Client: The target is a DUF5615 domain-containing protein from an Omnitrophica bacterium, and the binder is a 64-residue minibinder.
Target sequence: MRFLIDECVLGKTVKLLRNSGFSVITIQELGKASATNGTVINIANKEKSVIITTDLDFGNLILYPLGSHPGIIVLRPRLDTPEAIDDVHRILLSLLKELKSSEIKESLIIVDRNKYRIKK
Starting binder: MKSKAEQLREVLEEYDDAVFAAQDRIAAEKGRKASSLGSDPELHREEDRILADVKARYEAIEAQ

Computed backbone of the complex, before any changes:
């Protein structure tokens, strides 16, 4: 399973995912800095990659219905402190180990500091 | 005065918070940690109920 990393996501998160053995590519690495959310969705569909973002707008099921994207994970640390970011990273890594790729693909996952939820 | 975009974002934030609050409540009822409840049928039903209300609020803001 491949991940497309939205521009708003911290470099620390990208490094964490790569160091954990996940296949990731960033919007910046594709030369698409400042891409709109619509452009990010289009790239994700073309590349068959699950989006990772910190932008809760991607969690809007009215604008981005299930079945219109390859899957979205929204990280919600709520604060920019190291502790909040580390909490969200812990939950993210846990869910990526727990869930099969079929459970993540075409879903919406919201990751909070101590839990996650999935809408399929 | 709040813009339409700000109102829509507030509704999205309230939806997110409401679903996570429901998750905490349901986990407590089941004697489980909320962190282990990520894909629960009862939570899905409650989320669908909350989403229906949110959709009505979203549409009302869009119609302004």
């Amino acid at each position: 399973m491949r991940f497309l990393i939205d521009e708003c996501v911290l470099g620390k998160t990208v490094k964490l995912l790569r160091n954990s053995g996940f296949s990731v590519i960033t919007i910046q690495e594709l030369g698409k800095a400042s891409a709109t959310n619509g452009t990010v969705i289009n790239i994700a569909n073309k590349e068959k990659s699950v989006i990772i973002t910190t932008d809760l707008d991607f969690g809007n099921l009215i604008l981005y219905p299930l079945g219109s994207h390859p899957g979205i994970i929204v990280l919600r640390p709520r604060l920019d402190t190291p502790e909040a970011i580390d909490d969200v990273h812990r939950i993210l890594l846990s869910l990526l180990k727990e869930l099969k790729s079929s459970e993540i693909k075409e879903s919406l996952i919201i990751v909070d500091r101590n839990k996650y939820r999935i809408k399929k | 005065m709040k813009s339409k975009a700000e109102q829509l974002r507030e509704v999205l934030e309230e939806y997110d918070d409401a679903v996570f609050a429901a998750q905490d409540r349901i986990a407590a009822e089941k004697g489980r940690k909320a962190s282990s409840l990520g894909s629960d049928p009862e939570l899905h039903r409650e989320e669908d109920r909350i989403l229906a209300d949110v959709k009505a609020r979203y549409e009302a803001i869009e119609a302004q």

Consultant: Everything said here about structure or binding is a computed prediction; none of it has been measured in a laboratory.

Client: The first design carries two edits, D24K in the binder's first helix and S35A in the loop after it. If we swap them in, does the binder hold onto the target any differently?

Consultant: Yes, it is predicted to lose some hold, so the starting design remains the parent. D24 forms a salt bridge with the target's K115, and K24 finds no steady partner. Position 35 only grazes the target either way. The likely reason is charge, since a lysine facing K115 swaps attraction for repulsion, though the two edits aren't separated here.

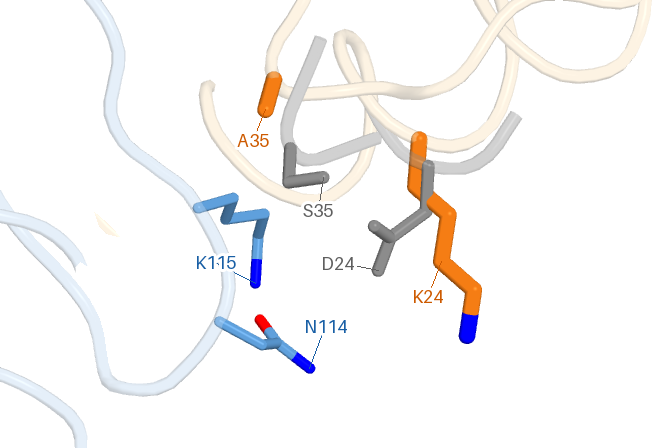
Close-up of D24K and S35A with the target's N114 and K115; the old side chains are gray, the new ones orange and the target's residues blue. In every panel, a dashed line is a polar contact in that particular model; some don't hold up in repeat predictions, and the text doesn't count them.

Client: Next is a single edit in the middle of helix 1. Describe the change in predicted affinity resulting from D16N.

Consultant: Predicted affinity falls, and the parent stays. D16 makes salt bridges with three target arginines, R76, R78 and R117, and also touches L56. N16 still reaches L56 and hydrogen-bonds to R117, but the salt bridges are gone. Asparagine is nearly the same size as aspartate and carries no charge, so the lost charge is the probable cause.

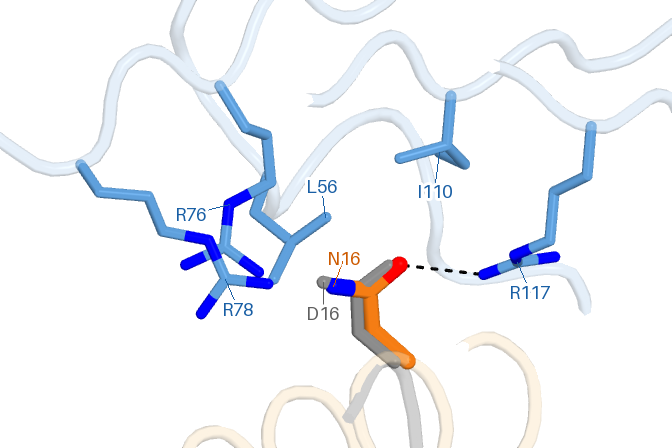
Close-up of D16N with the target's L56, R76, R78, I110 and R117.

Client: Now Y15H in helix 1 together with H44D at the start of helix 2. I'm curious whether this pair leaves the target bound more firmly than the parent does.

Consultant: Yes, more firmly, by prediction, and both edits carry forward into a new parent. The contacts explain little of it. H15 keeps a light touch on the target's L61 and D44 one on K119, while E13's salt bridge with R76 and a backbone hydrogen bond from G38 to I118 disappear. One inference is that a negative charge at 44 suits the lysine nearby, but the pair was only tried together.

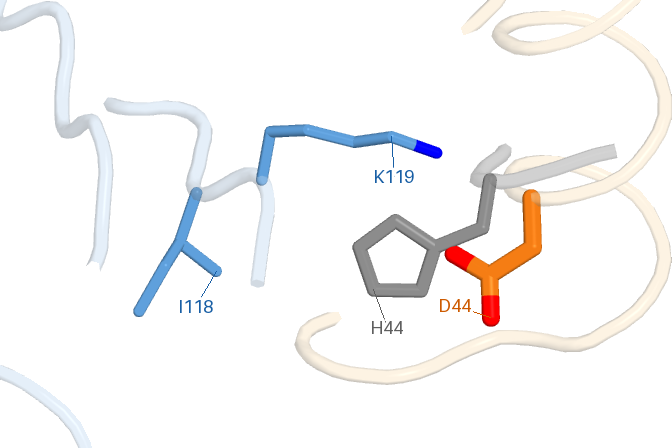
Close-up of H44D with the target's I118 and K119.

Client: Back to helix 1, with one edit, L12K. Can you tell me whether binding to the target gets worse or better?

Consultant: Worse, most likely, so the parent is unchanged. L12 nestles against the target's L56, D57 and N60. K12 still lies along L56 and N60, but its positive charge now sits close to R117. Nearby, R9 loses its salt bridge with D57 and D16 loses the one with R78. D17 picks up a salt bridge with R76, which doesn't make up the difference. Putting like charge beside an arginine probably hurts.

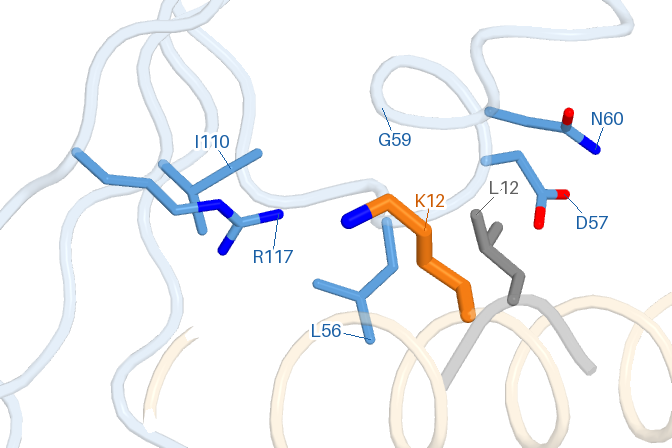
Close-up of L12K with the target's L56, D57, G59, N60, I110 and R117.

Client: The same position gets a different residue in the next design, L12V, alongside F20Y further down the helix. How does it bind the target compared with the parent?

Consultant: Much more weakly, according to the prediction, and the parent stays. V12 keeps L56 and N60 but loses D57. F20 sits in a pocket formed by the target's I110, D112, K115, Y116 and R117. Y20 stays against most of these and even hydrogen-bonds to the backbone of I110, but gives up Y116. Valine's smaller size and tyrosine's added polarity may both cost something, yet the contacts don't account for so large a drop.

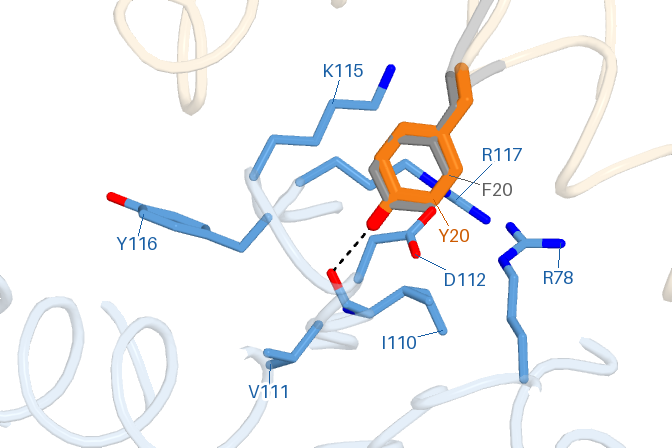
Close-up of F20Y with the target's R78, I110, V111, D112, K115, Y116 and R117.

Client: Two more helix 1 edits come next, D17Y and Q23I. If we swap them in, does the binder hold on any differently?

Consultant: Not really; the prediction is about the same, and the parent is kept. D17 loses its salt bridge with the target's R78, as Y17 finds no steady contact. Q23 gives up a hydrogen bond to the backbone of Y116, and I23 rests against R117 instead. Meanwhile E13 regains a salt bridge with R76. The gains and losses may roughly cancel.

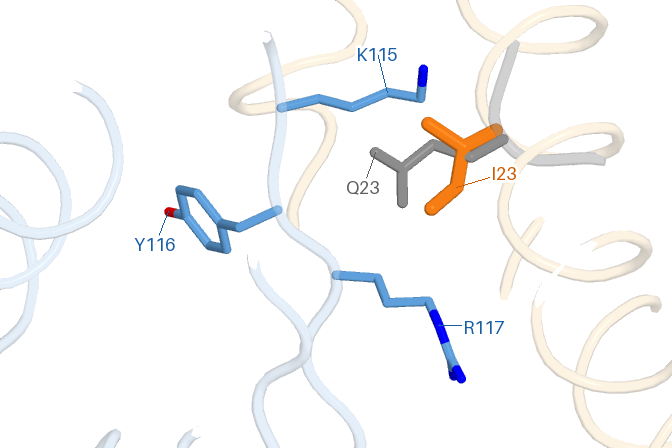
Close-up of Q23I with the target's K115, Y116 and R117.

Client: Helix 2 now, with D44L and K55L. Describe the change in predicted affinity.

Consultant: Predicted affinity falls sharply, and the parent stays. L44 loses the slight contact D44 had with the target's K119, while L55 lies against I62 just as K55 did. D16 also comes away from L56, and S35 from K115. Removing a negative charge near K119 is a plausible part of it, but the contacts don't explain the size of the fall.

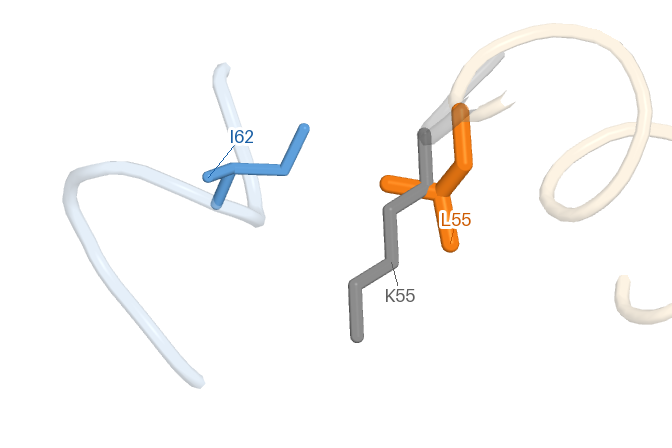
Close-up of K55L with the target's I62.

Client: Also in helix 2, E47V and Y58L. I'd like to know whether this design leaves the target bound more firmly than the parent does.

Consultant: No, less firmly, by prediction, so the parent remains. E47 pairs with the target's K119 through a salt bridge; V47 still touches that lysine but can't pair with its charge. Y58 hydrogen-bonds to N60 and covers I62, where L58 only brushes both. Losing charge at one site and a polar aromatic at the other fits the result, though the two can't be weighed separately.

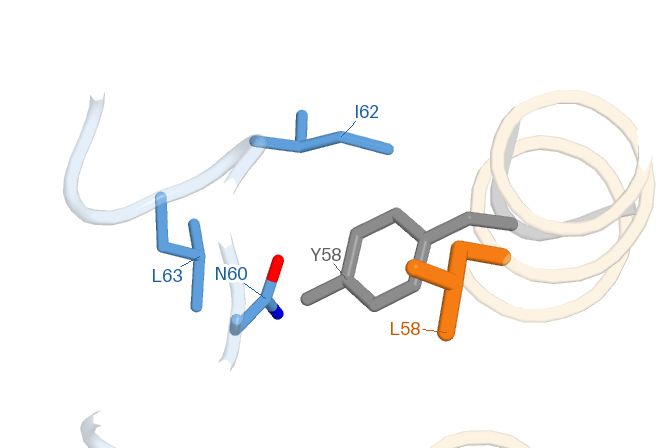
Close-up of Y58L with the target's N60, I62 and L63.

Client: A single edit between those two positions, L51Y. Does binding get worse or better?

Consultant: Worse, most likely, and the parent holds. That is a surprise on contacts alone: L51 rests on the target's L61, while Y51 covers both L61 and I62. The listed contacts don't explain the loss. Tyrosine is bulkier and more polar than leucine, which may suit this greasy patch less well.

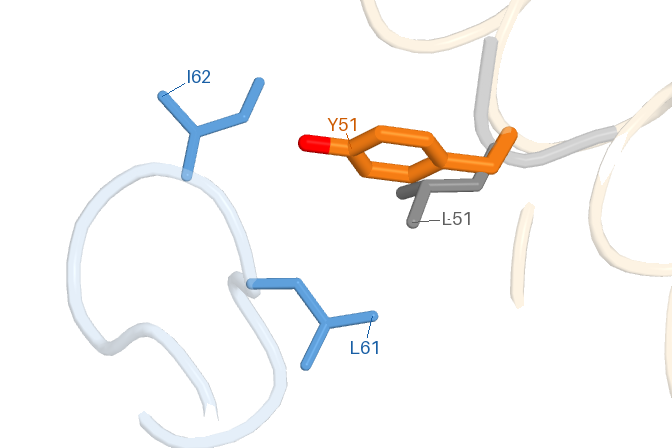
Close-up of L51Y with the target's L61 and I62.

Client: Position 12 comes up again, as L12Y, paired with V19Q one turn or so further on. How does this design bind compared with the parent?

Consultant: Far more weakly, by prediction, and the parent stays. Y12 hydrogen-bonds to the backbone of the target's G59 and lies against G59 and N60, but abandons L56 and D57. Q19 stays on R117, as V19 did. D16 also loses its salt bridge with R78, while D17 gains one with R76. Tyrosine is probably too large to sit where leucine does, though V19Q may share the blame.

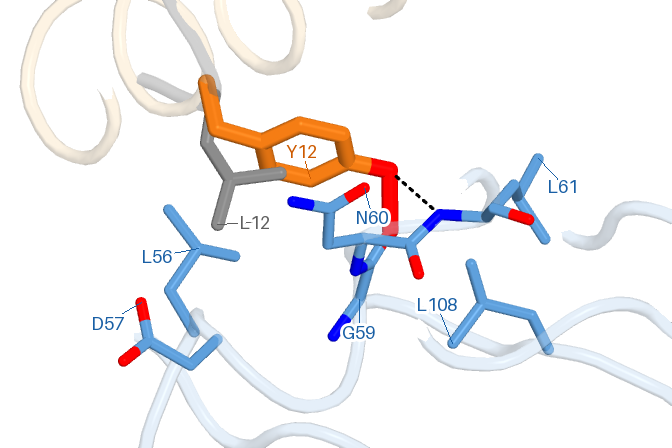
Close-up of L12Y with the target's L56, D57, G59, N60, L61 and L108.

Client: Now S35K in the loop and V54K in helix 2. If we swap them in, does the binder hold on any differently?

Consultant: Yes, it is predicted to hold on better, and both edits join the parent. S35 touches only the target's K115; K35 reaches I91 as well. K54 has no steady contact, where V54 brushed I62, and L51 now covers I62 in addition to L61. Lysine's longer chain probably helps at 35, even beside another lysine, but the edits came as a pair.

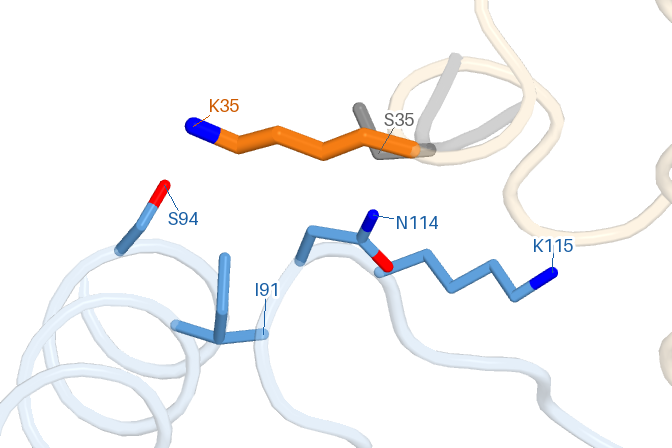
Close-up of S35K with the target's I91, S94, N114 and K115.

Client: The next design has S3T near the start of the chain and A34P in the loop. Describe the change in predicted affinity.

Consultant: Predicted affinity rises, and both edits are carried forward. Neither residue does much directly: T3 touches nothing, as S3 did, and P34 grazes the target's K115 just as A34 did. The neighbors change instead. K35 gains a salt bridge with E98 and a backbone hydrogen bond with Y116, and S36 hydrogen-bonds to the backbone of Y116. Those new polar contacts may explain the gain, but which edit brings them is unresolved.

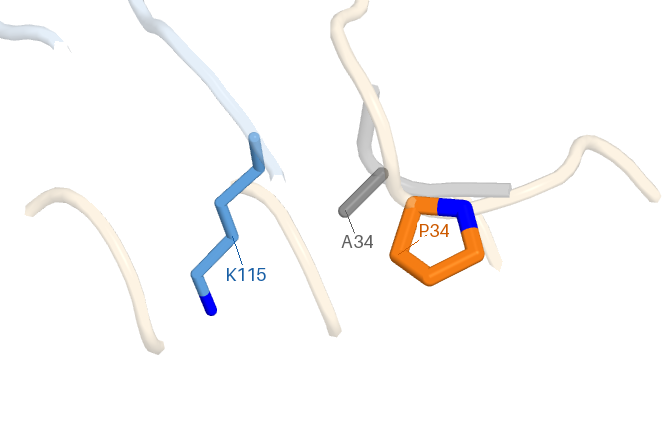
Close-up of A34P with the target's K115.

Client: D24 is edited again, this time as D24R, with Y58F in helix 2. Is the target bound more firmly than by the parent?

Consultant: No, far less firmly, by prediction, and the parent stays. In the parent, D24 pairs with the target's K115, and Y58 lies against N60 and I62. The model doesn't settle on a reliable arrangement for the new design, so its contacts can't be read. An arginine facing K115 would be expected to repel it; how much Y58F matters is unknown.

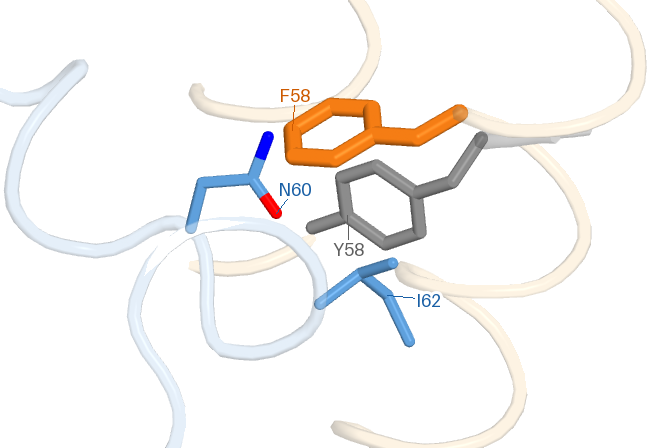
Close-up of Y58F, laid onto the earlier design's pose, with the target's N60 and I62.

Client: What about F20H with D24W, both in helix 1? Does binding get worse or better?

Consultant: Much worse, most likely, so the parent is kept. Again the predicted placement is too uncertain to compare contacts. What is at stake is clear from the parent: F20 fills the pocket around the target's I110, D112, K115, Y116 and R117, and D24 holds K115. Histidine is smaller and more polar than phenylalanine, and tryptophan has no negative charge to offer, so either edit could be responsible.

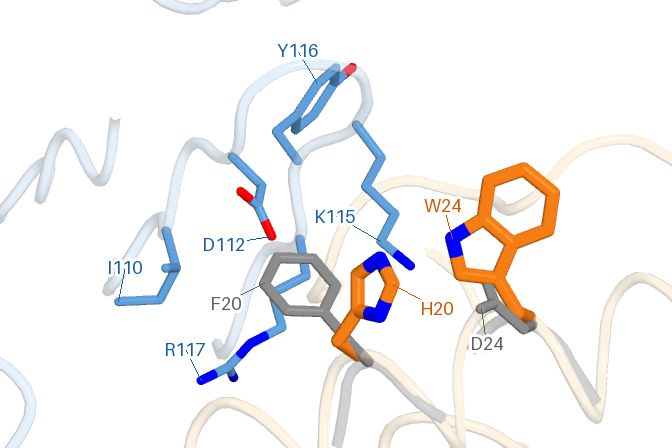
Close-up of F20H and D24W, laid onto the earlier design's pose, with the target's I110, D112, K115, Y116 and R117.

Client: One edit in the loop, S36D. How does it bind the target compared with the parent?

Consultant: Far more weakly, by prediction, and the parent stays. S36 lies against the target's Y116 and hydrogen-bonds to its backbone; D36 makes no steady contact. K35 also loses its links to S94, E98 and Y116. Aspartate is larger and charged, and probably can't take serine's place here, even with lysines in the neighborhood.

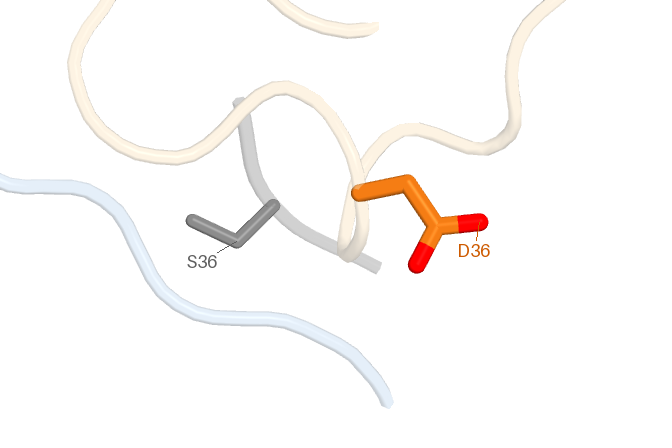
Close-up of S36D, with the old binder laid onto the new pose and no target residue close enough to be drawn.

Client: And S39Y, a little further along the same loop. If we swap it in, does the binder hold on any differently?

Consultant: Yes, the prediction is a better hold, and S39Y is carried forward. S39 only skims the target's I118 and K120, whereas Y39 lies firmly against both. P34 and K35 now sit on K115, and D44 on K119. K35 gives up its contacts with S94, E98 and the Y116 backbone, so those aren't essential. A large aromatic ring likely covers surface that serine left open.

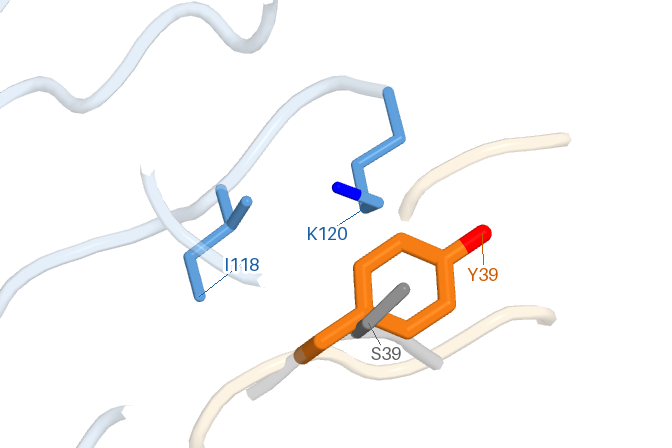
Close-up of S39Y with the target's I118 and K120.

Client: Which design comes out on top, then?

Consultant: This last one, predicted to bind far better than the starting design. It carries Y15H, H44D, S35K, V54K, S3T, A34P and S39Y.
Final binder: MKTKAEQLREVLEEHDDAVFAAQDRIAAEKGRKPKSLGYDPELDREEDRILADKKARYEAIEAQ

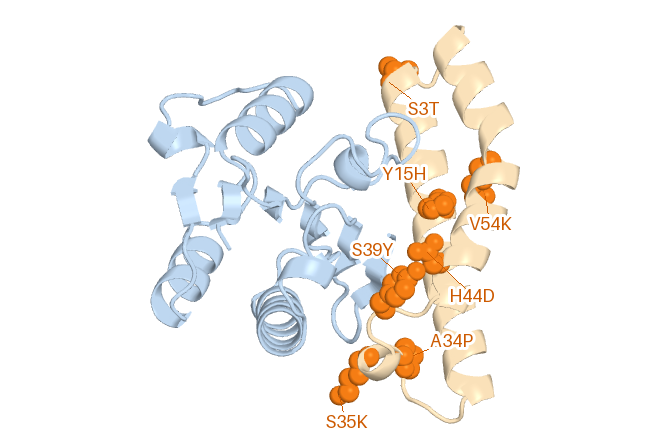
The whole final complex, target pale blue and binder pale orange, with the side chains that differ from the start shown as orange spheres.

Client: So what does this target want from a binder?

Consultant: The predictions favor negative charge opposite its basic residues. D16 serves R76, R78 and R117, and D16N, tried alone, weakens binding. D24 serves K115; lysine, arginine and tryptophan there all do worse, though always with a second edit. In helix 2, D44, E47 and D48 face K119, and designs that lose the acid at 44 or 47 also fall, again in pairs.

Between the charges it wants well-fitted greasy side chains. Leucine suits position 12 against L56 and N60: lysine alone is worse, and valine and tyrosine fail in company. L51 is best left as leucine, on the evidence of a single edit. Phenylalanine at 20 and tyrosine at 58 look worth keeping, with less certainty because their replacements never came alone.

The loop should stay close to the target. A small, uncharged serine at 36 and a broad aromatic at 39 are each supported by a single edit; K35 and P34 look helpful but came with partners. D17 and Q23 tolerate being changed together.

What to avoid is positive charge on helix 1 near R117 or K115, a charged residue at 36, and trusting contact gains alone, since L51Y adds a contact and is still predicted to bind worse.